# Fitting a nanobody to a helical face of a site-specific DNA recombinase

A helical surface that mixes aromatic and aliphatic side chains with charged and polar ones poses an awkward problem: a binder has to cover the greasy parts without burying the polar groups unpaired. Here that surface belongs to a site-specific DNA recombinase from Bacillota, possibly just one domain of it, and the binder is a nanobody. All structures and binding outcomes below are computational estimates, and none has been measured.

Target sequence: MGYEVILEELLDTTKLEKKAANIQNEMEIVEELFRKMVDENSRTTMDQKKYSKKYNELVERYKKAQDELTEVEEKIQEDKVRKDSIDTFIDRLKSQETILTDFDEALWASTIDKVVIEDDITFYFRDGTEIRQELS

Starting nanobody: QVQLVESGGGLVQPGGSLRLSCAASGFPFSLFAMSWVRQAPGEGFEWVSSISPGGDTFDGDSAKGRFTTSRDDAKNTLYLQMSNLQPEDTGVYYCATGYLDDDGLSAASWGQGTQVTVSS

Here is the predicted structure of the unmutated complex.
């Protein structure tokens, strides 16, 4: 298993994209509840203060979902930028003749100890060498 | 993303009038109740008015008879027409989502506010 497959799994946005879709569906549900609640107020003798509190619960629910969606979308964008930065760096490594002319998964796996992804990506080699790539 | 941008504030003499606007975006404005809230220097927030999605208005004690709240759902804009302004009306006026009559100042989305100054 090559480092590219490991990095793809760590930066896979599929779960985050599904989460974003679920949050968007939640917002649509809340919009439907708004419409029903407006209809019910025109046909009920409900105390206005009680109605306002129930209505404001929907406003809060919508705001919470929108905030979560924003956060998830920002994480998706960050992961895409990190992936592009890593791919670009790896392409430069593969294109340099002095690095490896026969670079393959078995050789790479025998020389890499671990890869750590935070704000930057750091390659830890078995010989103790560290290579740090700044992500944008 | 919810955005609320207030405008129309300024300096006015006692007895004068101002019309505040709140440009809204990032949510289905026509489905939301909207409120005006103000804060005088050194004081807490005071609810001014609310307007339902259907256009029904609810006024706080300070607004009755002097301020008129309206909305234009085609333009996603909330309005506050203020008349007969007095020095005690000085403060920052905020547009917010939801009904905020004394209880609900914590959960609504808020604009950055517009300054109204009534100087004698």
């Amino acid at each position: 298993m090559g480092y590219e497959v490991i990095l793809e799994e760590l930066l896979d946005t599929t779960k985050l994209e599904k989460k974003a879709a679920n949050i968007q569906n939640e917002m649509e549900i809340v919009e439907e509840l708004f419409r029903k609640m407006v209809d019910e107020n025109s046909r009920t003798t409900m105390d206005q203060k009680k109605y306002s509190k129930k209505y404001n619960e929907l406003v809060e629910r919508y705001k919470k979902a929108q905030d979560e969606l924003t956060e998830v979308e920002e994480k998706i964008q960050e992961d895409k930028v990190r992936k592009d930065s890593i791919d670009t760096f790896i392409d430069r490594l593969k294109s340099q003749e002095t690095i490896l002319t026969d670079f393959d998964e078995a050789l790479w796996a025998s020389t890499i100890d671990k890869v750590v992804i935070e704000d930057d990506i750091t390659f830890y080699f078995r010989d103790g060498t560290e290579i740090r790539q700044e992500l944008s | 993303q919810v955005q609320l941008v207030e405008s129309g504030g300024g300096l006015v003499q006692p007895g004068g009038s101002l019309r505040l606007s709140c440009a809204a975006s990032g949510f289905p404005f026509s489905l939301f109740a909207m409120s005006w809230v103000r804060q005088a220097p050194g004081e807490g927030f005071e609810w001014v008015s609310s307007i339902s999605p259907g256009g029904d208005t609810f006024d706080g004690d300070s607004a009755k008879g002097r301020f008129t709240t309206s909305r234009d759902d085609a333009k996603n804009t909330l309005y506050l027409q203020m008349s007969n302004l007095q020095p005690e009306d000085t403060g920052v006026y905020y547009c917010a989502t939801g009904y905020l009559d004394d209880d609900g100042l914590s959960a609504a989305s808020w604009g950055q506010g517009t300054q109204v100054t009534v100087s004698s």

Numbering runs sequentially along each chain, with no antibody scheme. In the starting model, CDR1 lies against the target's Phe34, Tyr55, Val59 and Tyr62. CDR2 reaches target Val38, Gln48 and Tyr55, while Tyr99 of CDR3 meets the stretch from target Tyr51 to Asn56. Each swap is made on the working design, the best so far, and compared with it.

## Trial 1: A107G

Ala107 in the binder's CDR3 only grazes target Glu60. With glycine there, the design ranks about the same, so alanine stays. Gly107 brushes target Val59, Glu60 and Lys63, and binder Asp101 gains a hydrogen bond to target Asn56, but these changes bring no clear predicted benefit.

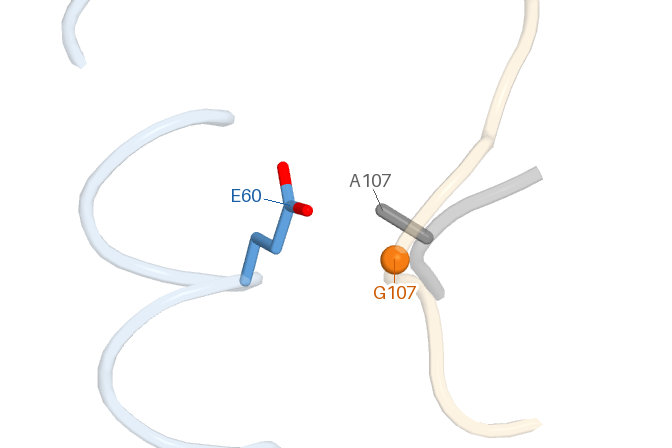
A107G near target Glu60, with the old side chain in gray, the new one in orange and target residues in blue. Only one of the repeated predictions is pictured each time, with dashes for its possible hydrogen bonds; the text goes by what most predictions agree on, which may be fewer bonds.

## Trial 2: P28V

Pro28 in CDR1 rests against target Glu31 and Tyr62. The valine variant scores below the working design and is dropped. It yields no reliable pose to inspect. Valine is similarly nonpolar, so the missing ingredient may be proline's ring and the restraint it puts on the loop.

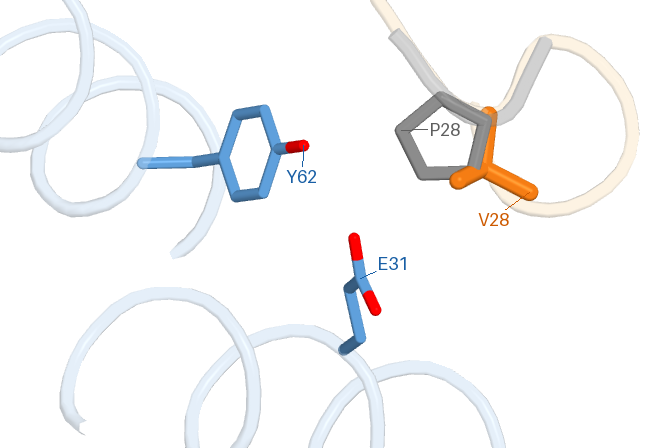
P28V beside target Glu31 and Tyr62.

## Trial 3: F32N

The binder's Phe32, also in CDR1, sits among target Phe34, Val59 and Tyr62. Asparagine is predicted to impair binding, and phenylalanine is kept. The variant cannot be placed with confidence, but a small polar amide is probably a poor substitute for a ring with three largely hydrophobic neighbors.

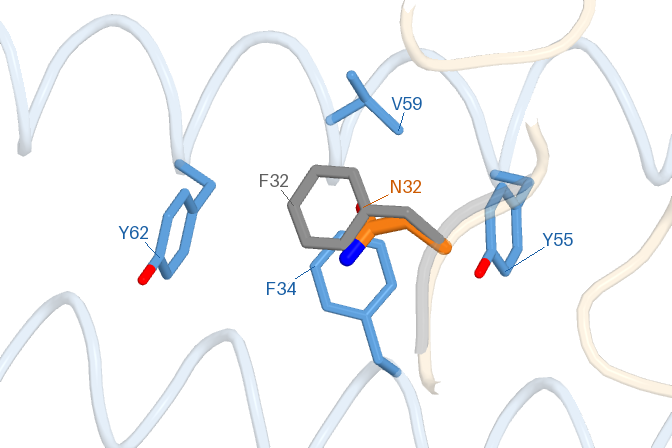
F32N laid onto the earlier design's pose, with target Phe34, Tyr55, Val59 and Tyr62.

## Trial 4: F27S

Phe27 in CDR1 makes only marginal contact with target Tyr62. With serine, the modelled interface deteriorates, and the swap is discarded. No dependable pose emerges, and so faint a contact hardly explains the loss. An aromatic residue here often supports a nanobody's CDR1 from within, which serine may be unable to do.

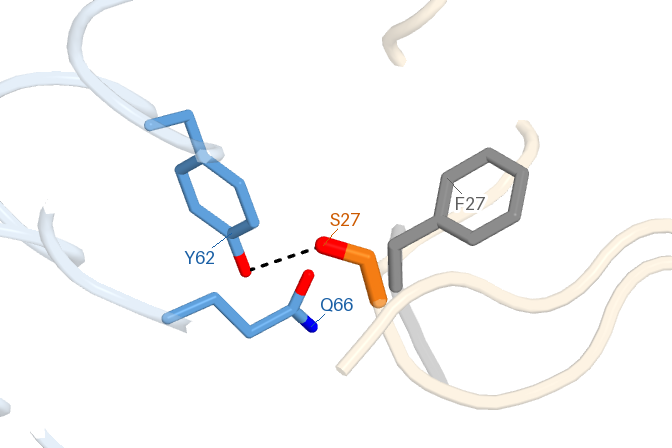
F27S near target Tyr62 and Gln66.

## Trial 5: L31Y

Leu31 in CDR1 lies against target Glu31, Phe34 and Arg35, and makes a backbone hydrogen bond to target Tyr55. Tyrosine ranks worse, so leucine remains. The new contacts are uncertain because the model finds no convincing placement. A long, rigid ring may not fit where leucine does.

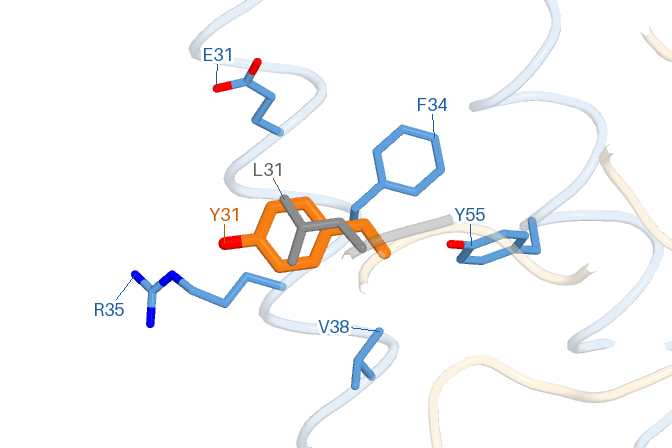
L31Y among target Glu31, Phe34, Arg35, Val38 and Tyr55.

## Trial 6: D103L

Asp103 in CDR3 just reaches target Lys53. Leucine is predicted to improve binding, and D103L enters the working design. Leu103 has no consistent contact with the target, so direct packing does not explain the gain. Removing a charge might change the loop's preferred shape or lower its desolvation cost.

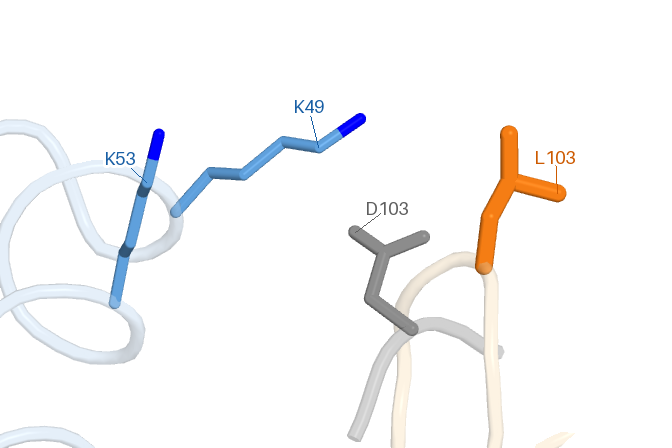
D103L with target Lys49 and Lys53.

## Trial 7: G104N

Next door in CDR3, Gly104 has no persistent partner on the target. Asparagine leaves the ranking essentially unchanged and is not adopted. It touches target Asn56 lightly, which suggests room for a side chain but little for this one to do.

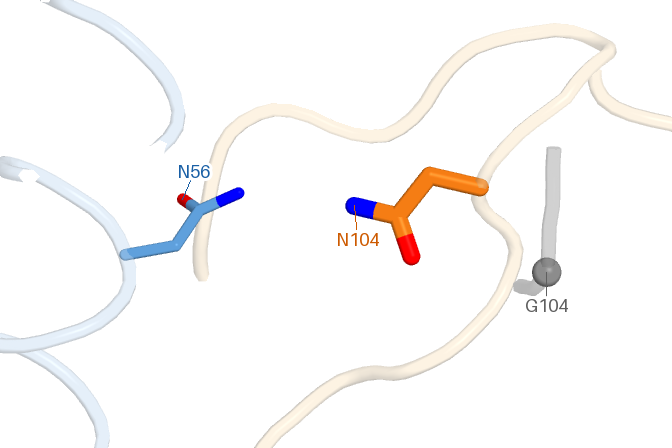
G104N near target Asn56, with the old binder laid onto the new pose.

## Trial 8: A33V

In the working design, Ala33 of CDR1 sits against target Tyr55 and makes a backbone hydrogen bond to it. Valine scores far below alanine and is rejected. Without a trustworthy pose the reason is an inference: two methyl groups branching close to the backbone may crowd the tyrosine.

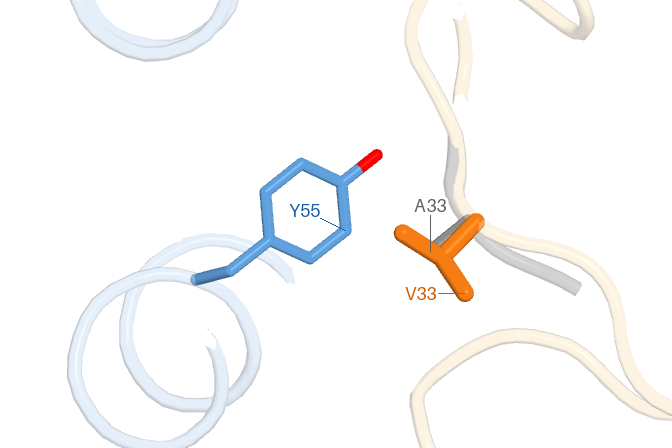
A33V beside target Tyr55.

## Trial 9: G26N

Gly26, at the start of CDR1, makes a backbone hydrogen bond to target Gln66. The asparagine variant scores about level with the working design, which keeps its glycine. Asn26 preserves the bond, as might be expected of a contact that needs no binder side chain.

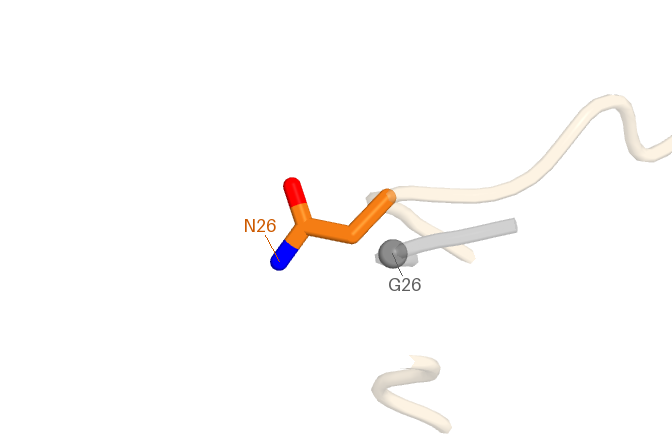
G26N, with no target residue close enough to be drawn.

## Trial 10: F32N

This swap returns on the design carrying D103L, where binder Phe32 contacts target Phe34, Val59 and Tyr62 and has a backbone hydrogen bond to Tyr55. The modelled interface deteriorates sharply, and Phe32 stays. Again no reliable pose results. The change in CDR3 apparently cannot compensate for losing this ring.

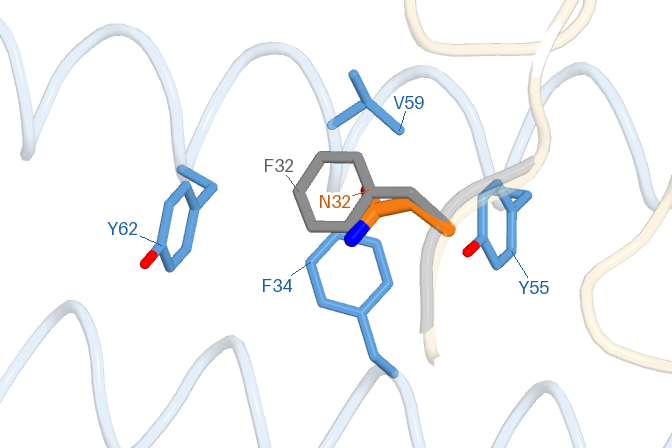
F32N superimposed on the earlier design's pose, among target Phe34, Tyr55, Val59 and Tyr62.

## Trial 11: F32L

Leucine now replaces the same Phe32, facing target Phe34, Val59 and Tyr62. It ranks far worse and is set aside. This variant also lacks a credible pose. Together with the asparagine results, it suggests that hydrophobicity alone is insufficient, and that the site needs the size or flat aromatic face of phenylalanine.

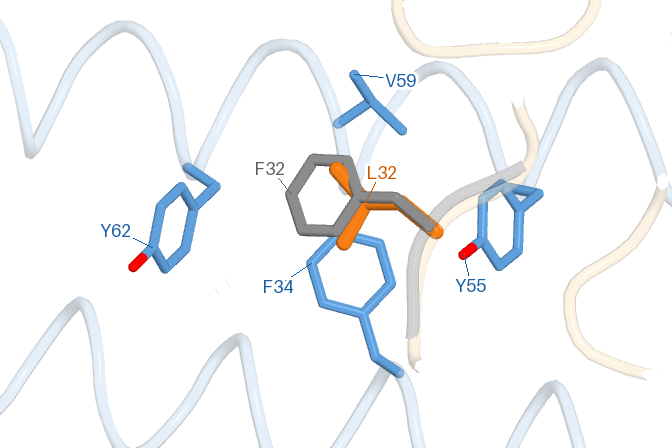
F32L laid onto the earlier design's pose, with target Phe34, Tyr55, Val59 and Tyr62.

## Trial 12: A107G

With D103L in place, binder Ala107 has no lasting contact with the target. On swapping it for glycine, the modelled interface improves, and the working design becomes D103L/A107G.

Gly107 only skims target Val59, Glu60 and Lys63, but its neighbors engage: binder Leu105 settles against Val59, and binder Ser106 hydrogen-bonds to Glu60. Binder Tyr99 gives up its contact with target Tyr51. Glycine's small size or backbone freedom probably lets CDR3 lie closer to the helix. The same swap is neutral in trial 1, so its value seems to depend on D103L.

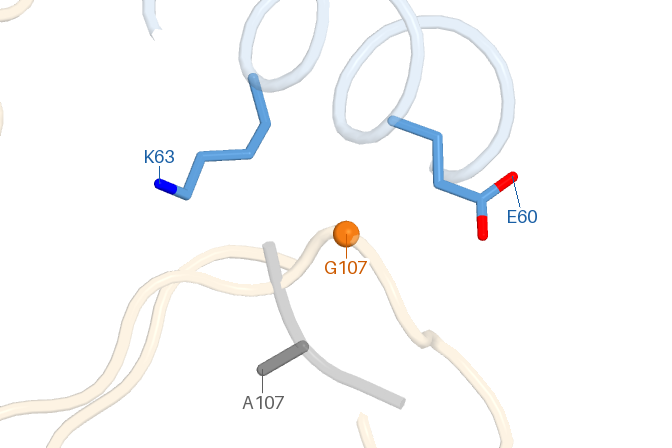
A107G near target Glu60 and Lys63, with the old binder laid onto the new pose.

## Trial 13: T97V

Thr97, at the base of CDR3, lightly touches target Val59. Valine is predicted to impair binding severely, so threonine is retained.

Val97 does press against Val59. Binder Val2 also gains a backbone hydrogen bond to target Gln66, and binder Tyr99 regains target Tyr51. However, binder Leu105 loses Val59 and binder Leu31 loses target Phe34. Trading a hydroxyl for a methyl may displace more useful packing or remove a polar interaction that supports the loop.

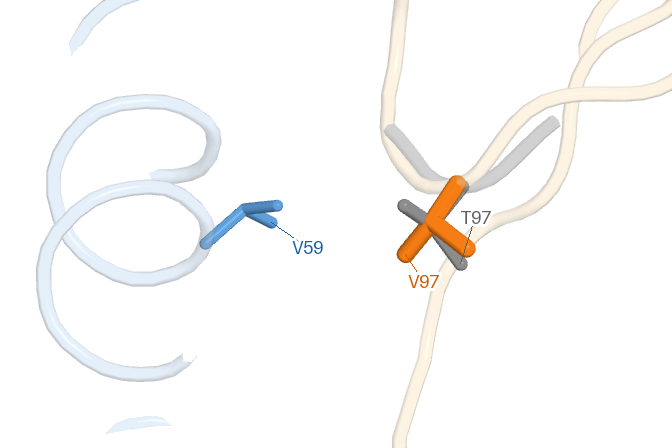
T97V beside target Val59.

## Trial 14: G107T

Binder Gly107 lies just within reach of target Val59, Glu60 and Lys63. The threonine variant scores far below the working design, and glycine stays. Thr107 still grazes Val59 and Glu60, but binder Leu105 no longer packs against Val59, and binder Ser106 loses its bond to Glu60. Both contacts arrived with glycine, supporting the idea that a side chain here holds the loop off the helix.

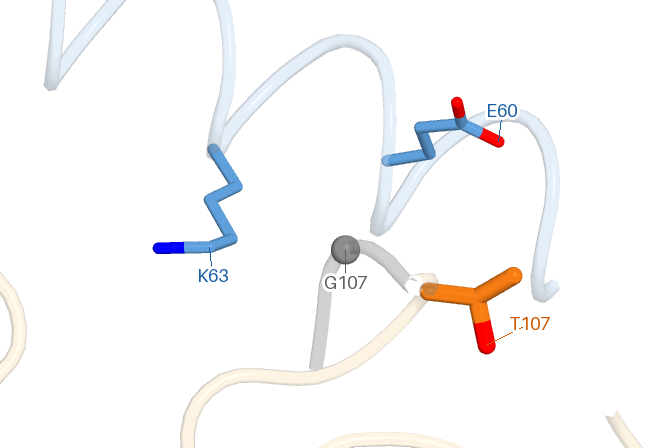
G107T near target Glu60 and Lys63.

## Trial 15: G26D

Aspartate replaces binder Gly26, whose contact is the backbone hydrogen bond to target Gln66. Predicted binding hardly changes, and the swap is not carried forward. That bond survives and binder Val2 adds another to Gln66, while binder Ser106 loses its bond to target Glu60. These shifts may offset each other, and as with asparagine, the side chain itself seems to matter little.

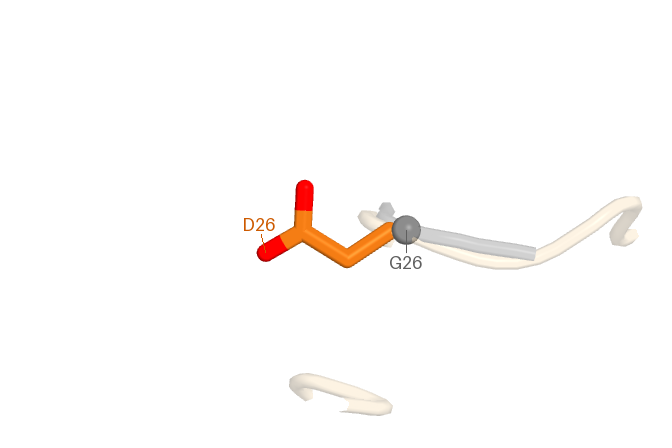
G26D, with no target residue near enough to appear.

## Trial 16: A33E

Binder Ala33 still meets target Tyr55 through both packing and a backbone hydrogen bond. With glutamate, the design ranks far worse and is discarded. Glu33 keeps both contacts, but the pose shifts. The binder's Leu31 loses its backbone bond to Tyr55, and its Pro53 and Tyr99 both come away from that ring. Accommodating a long, charged side chain probably disrupts the cluster around the tyrosine.

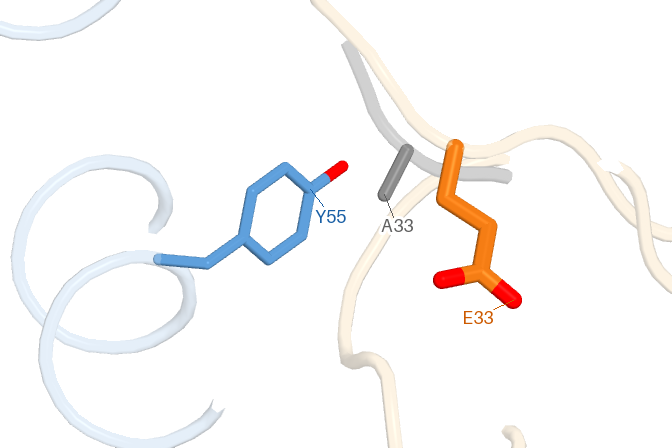
A33E beside target Tyr55.

## Trial 17: L105I

Leu105 in CDR3 leans on target Asn56 and Val59. Isoleucine scores about the same, so leucine stays. Ile105 contacts the same two residues, suggesting that this spot accepts either branching pattern in an aliphatic side chain of that size.

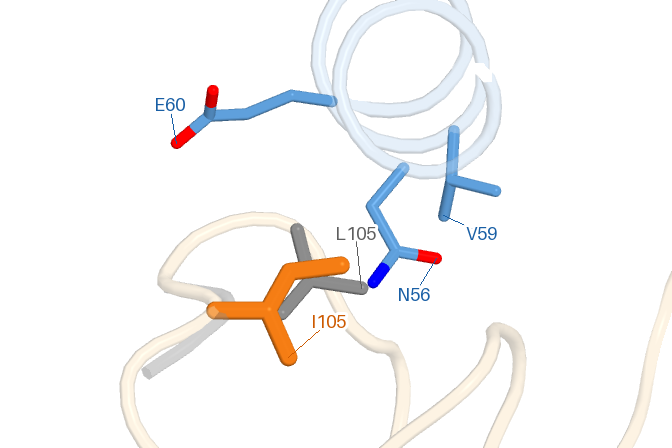
L105I with target Asn56, Val59 and Glu60.

## Trial 18: A33P

Proline replaces binder Ala33, which rests on target Tyr55 and makes a backbone hydrogen bond to it. The variant scores above the working design, and the swap is kept.

Pro33 packs against both Tyr55 and target Val59. Its backbone bond to Tyr55 is gone, as is the one from binder Leu31. Meanwhile, binder Phe27 closes onto target Tyr62, and binder Val2 gains a backbone hydrogen bond to target Gln66. Proline's compact ring may add nonpolar contact and steady CDR1 without valine's branching or glutamate's length and charge.

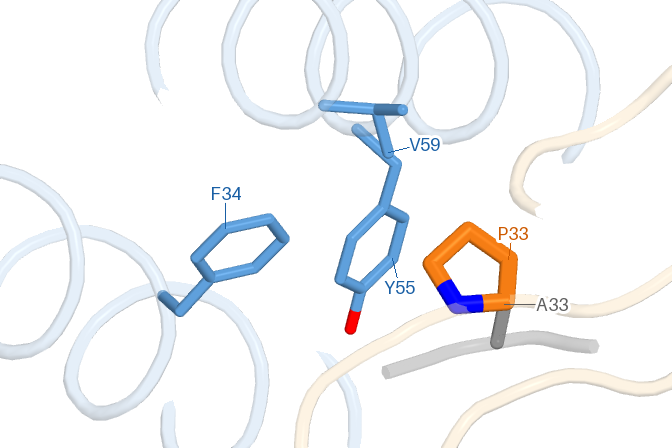
A33P among target Phe34, Tyr55 and Val59.

## The best design

The best design overall carries A33P/D103L/A107G. It ranks far better than the starting nanobody, although its interface is predicted with only moderate confidence.

Final sequence: QVQLVESGGGLVQPGGSLRLSCAASGFPFSLFPMSWVRQAPGEGFEWVSSISPGGDTFDGDSAKGRFTTSRDDAKNTLYLQMSNLQPEDTGVYYCATGYLDDLGLSGASWGQGTQVTVSS

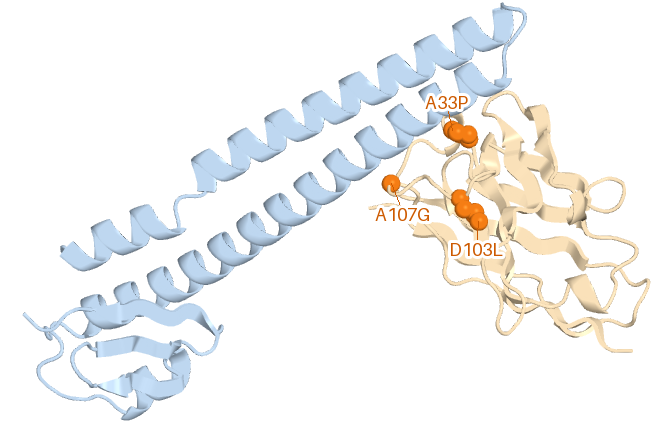
The final complex, with the target in pale blue, the binder in pale orange and the side chains that differ from the start as orange spheres.

## What this target wants from a binder

The predictions favor a closely fitted, nonpolar CDR1 over target Phe34, Tyr55, Val59 and Tyr62. On the binder, that means an aromatic Phe32, leucine rather than tyrosine at 31, prolines at 28 and 33, and Phe27 alongside. Binder Pro53 and Tyr99 complete the packing around target Tyr55, and binder Phe58 meets target Gln48, though no trial varies these three.

In CDR3, the models prefer glycine at 107 together with leucine at 103. This pairing appears to bring an aliphatic residue at 105, leucine or isoleucine, onto target Val59, and binder Ser106 to target Glu60. Binder positions 26 and 104 tolerate the polar swaps tried but gain nothing from them.

The changes to avoid, by these predictions, are removing the binder's rings at 27, 28 or 32, enlarging Leu31 to tyrosine, putting valine or glutamate at 33, replacing Thr97 with valine, and adding bulk at 107.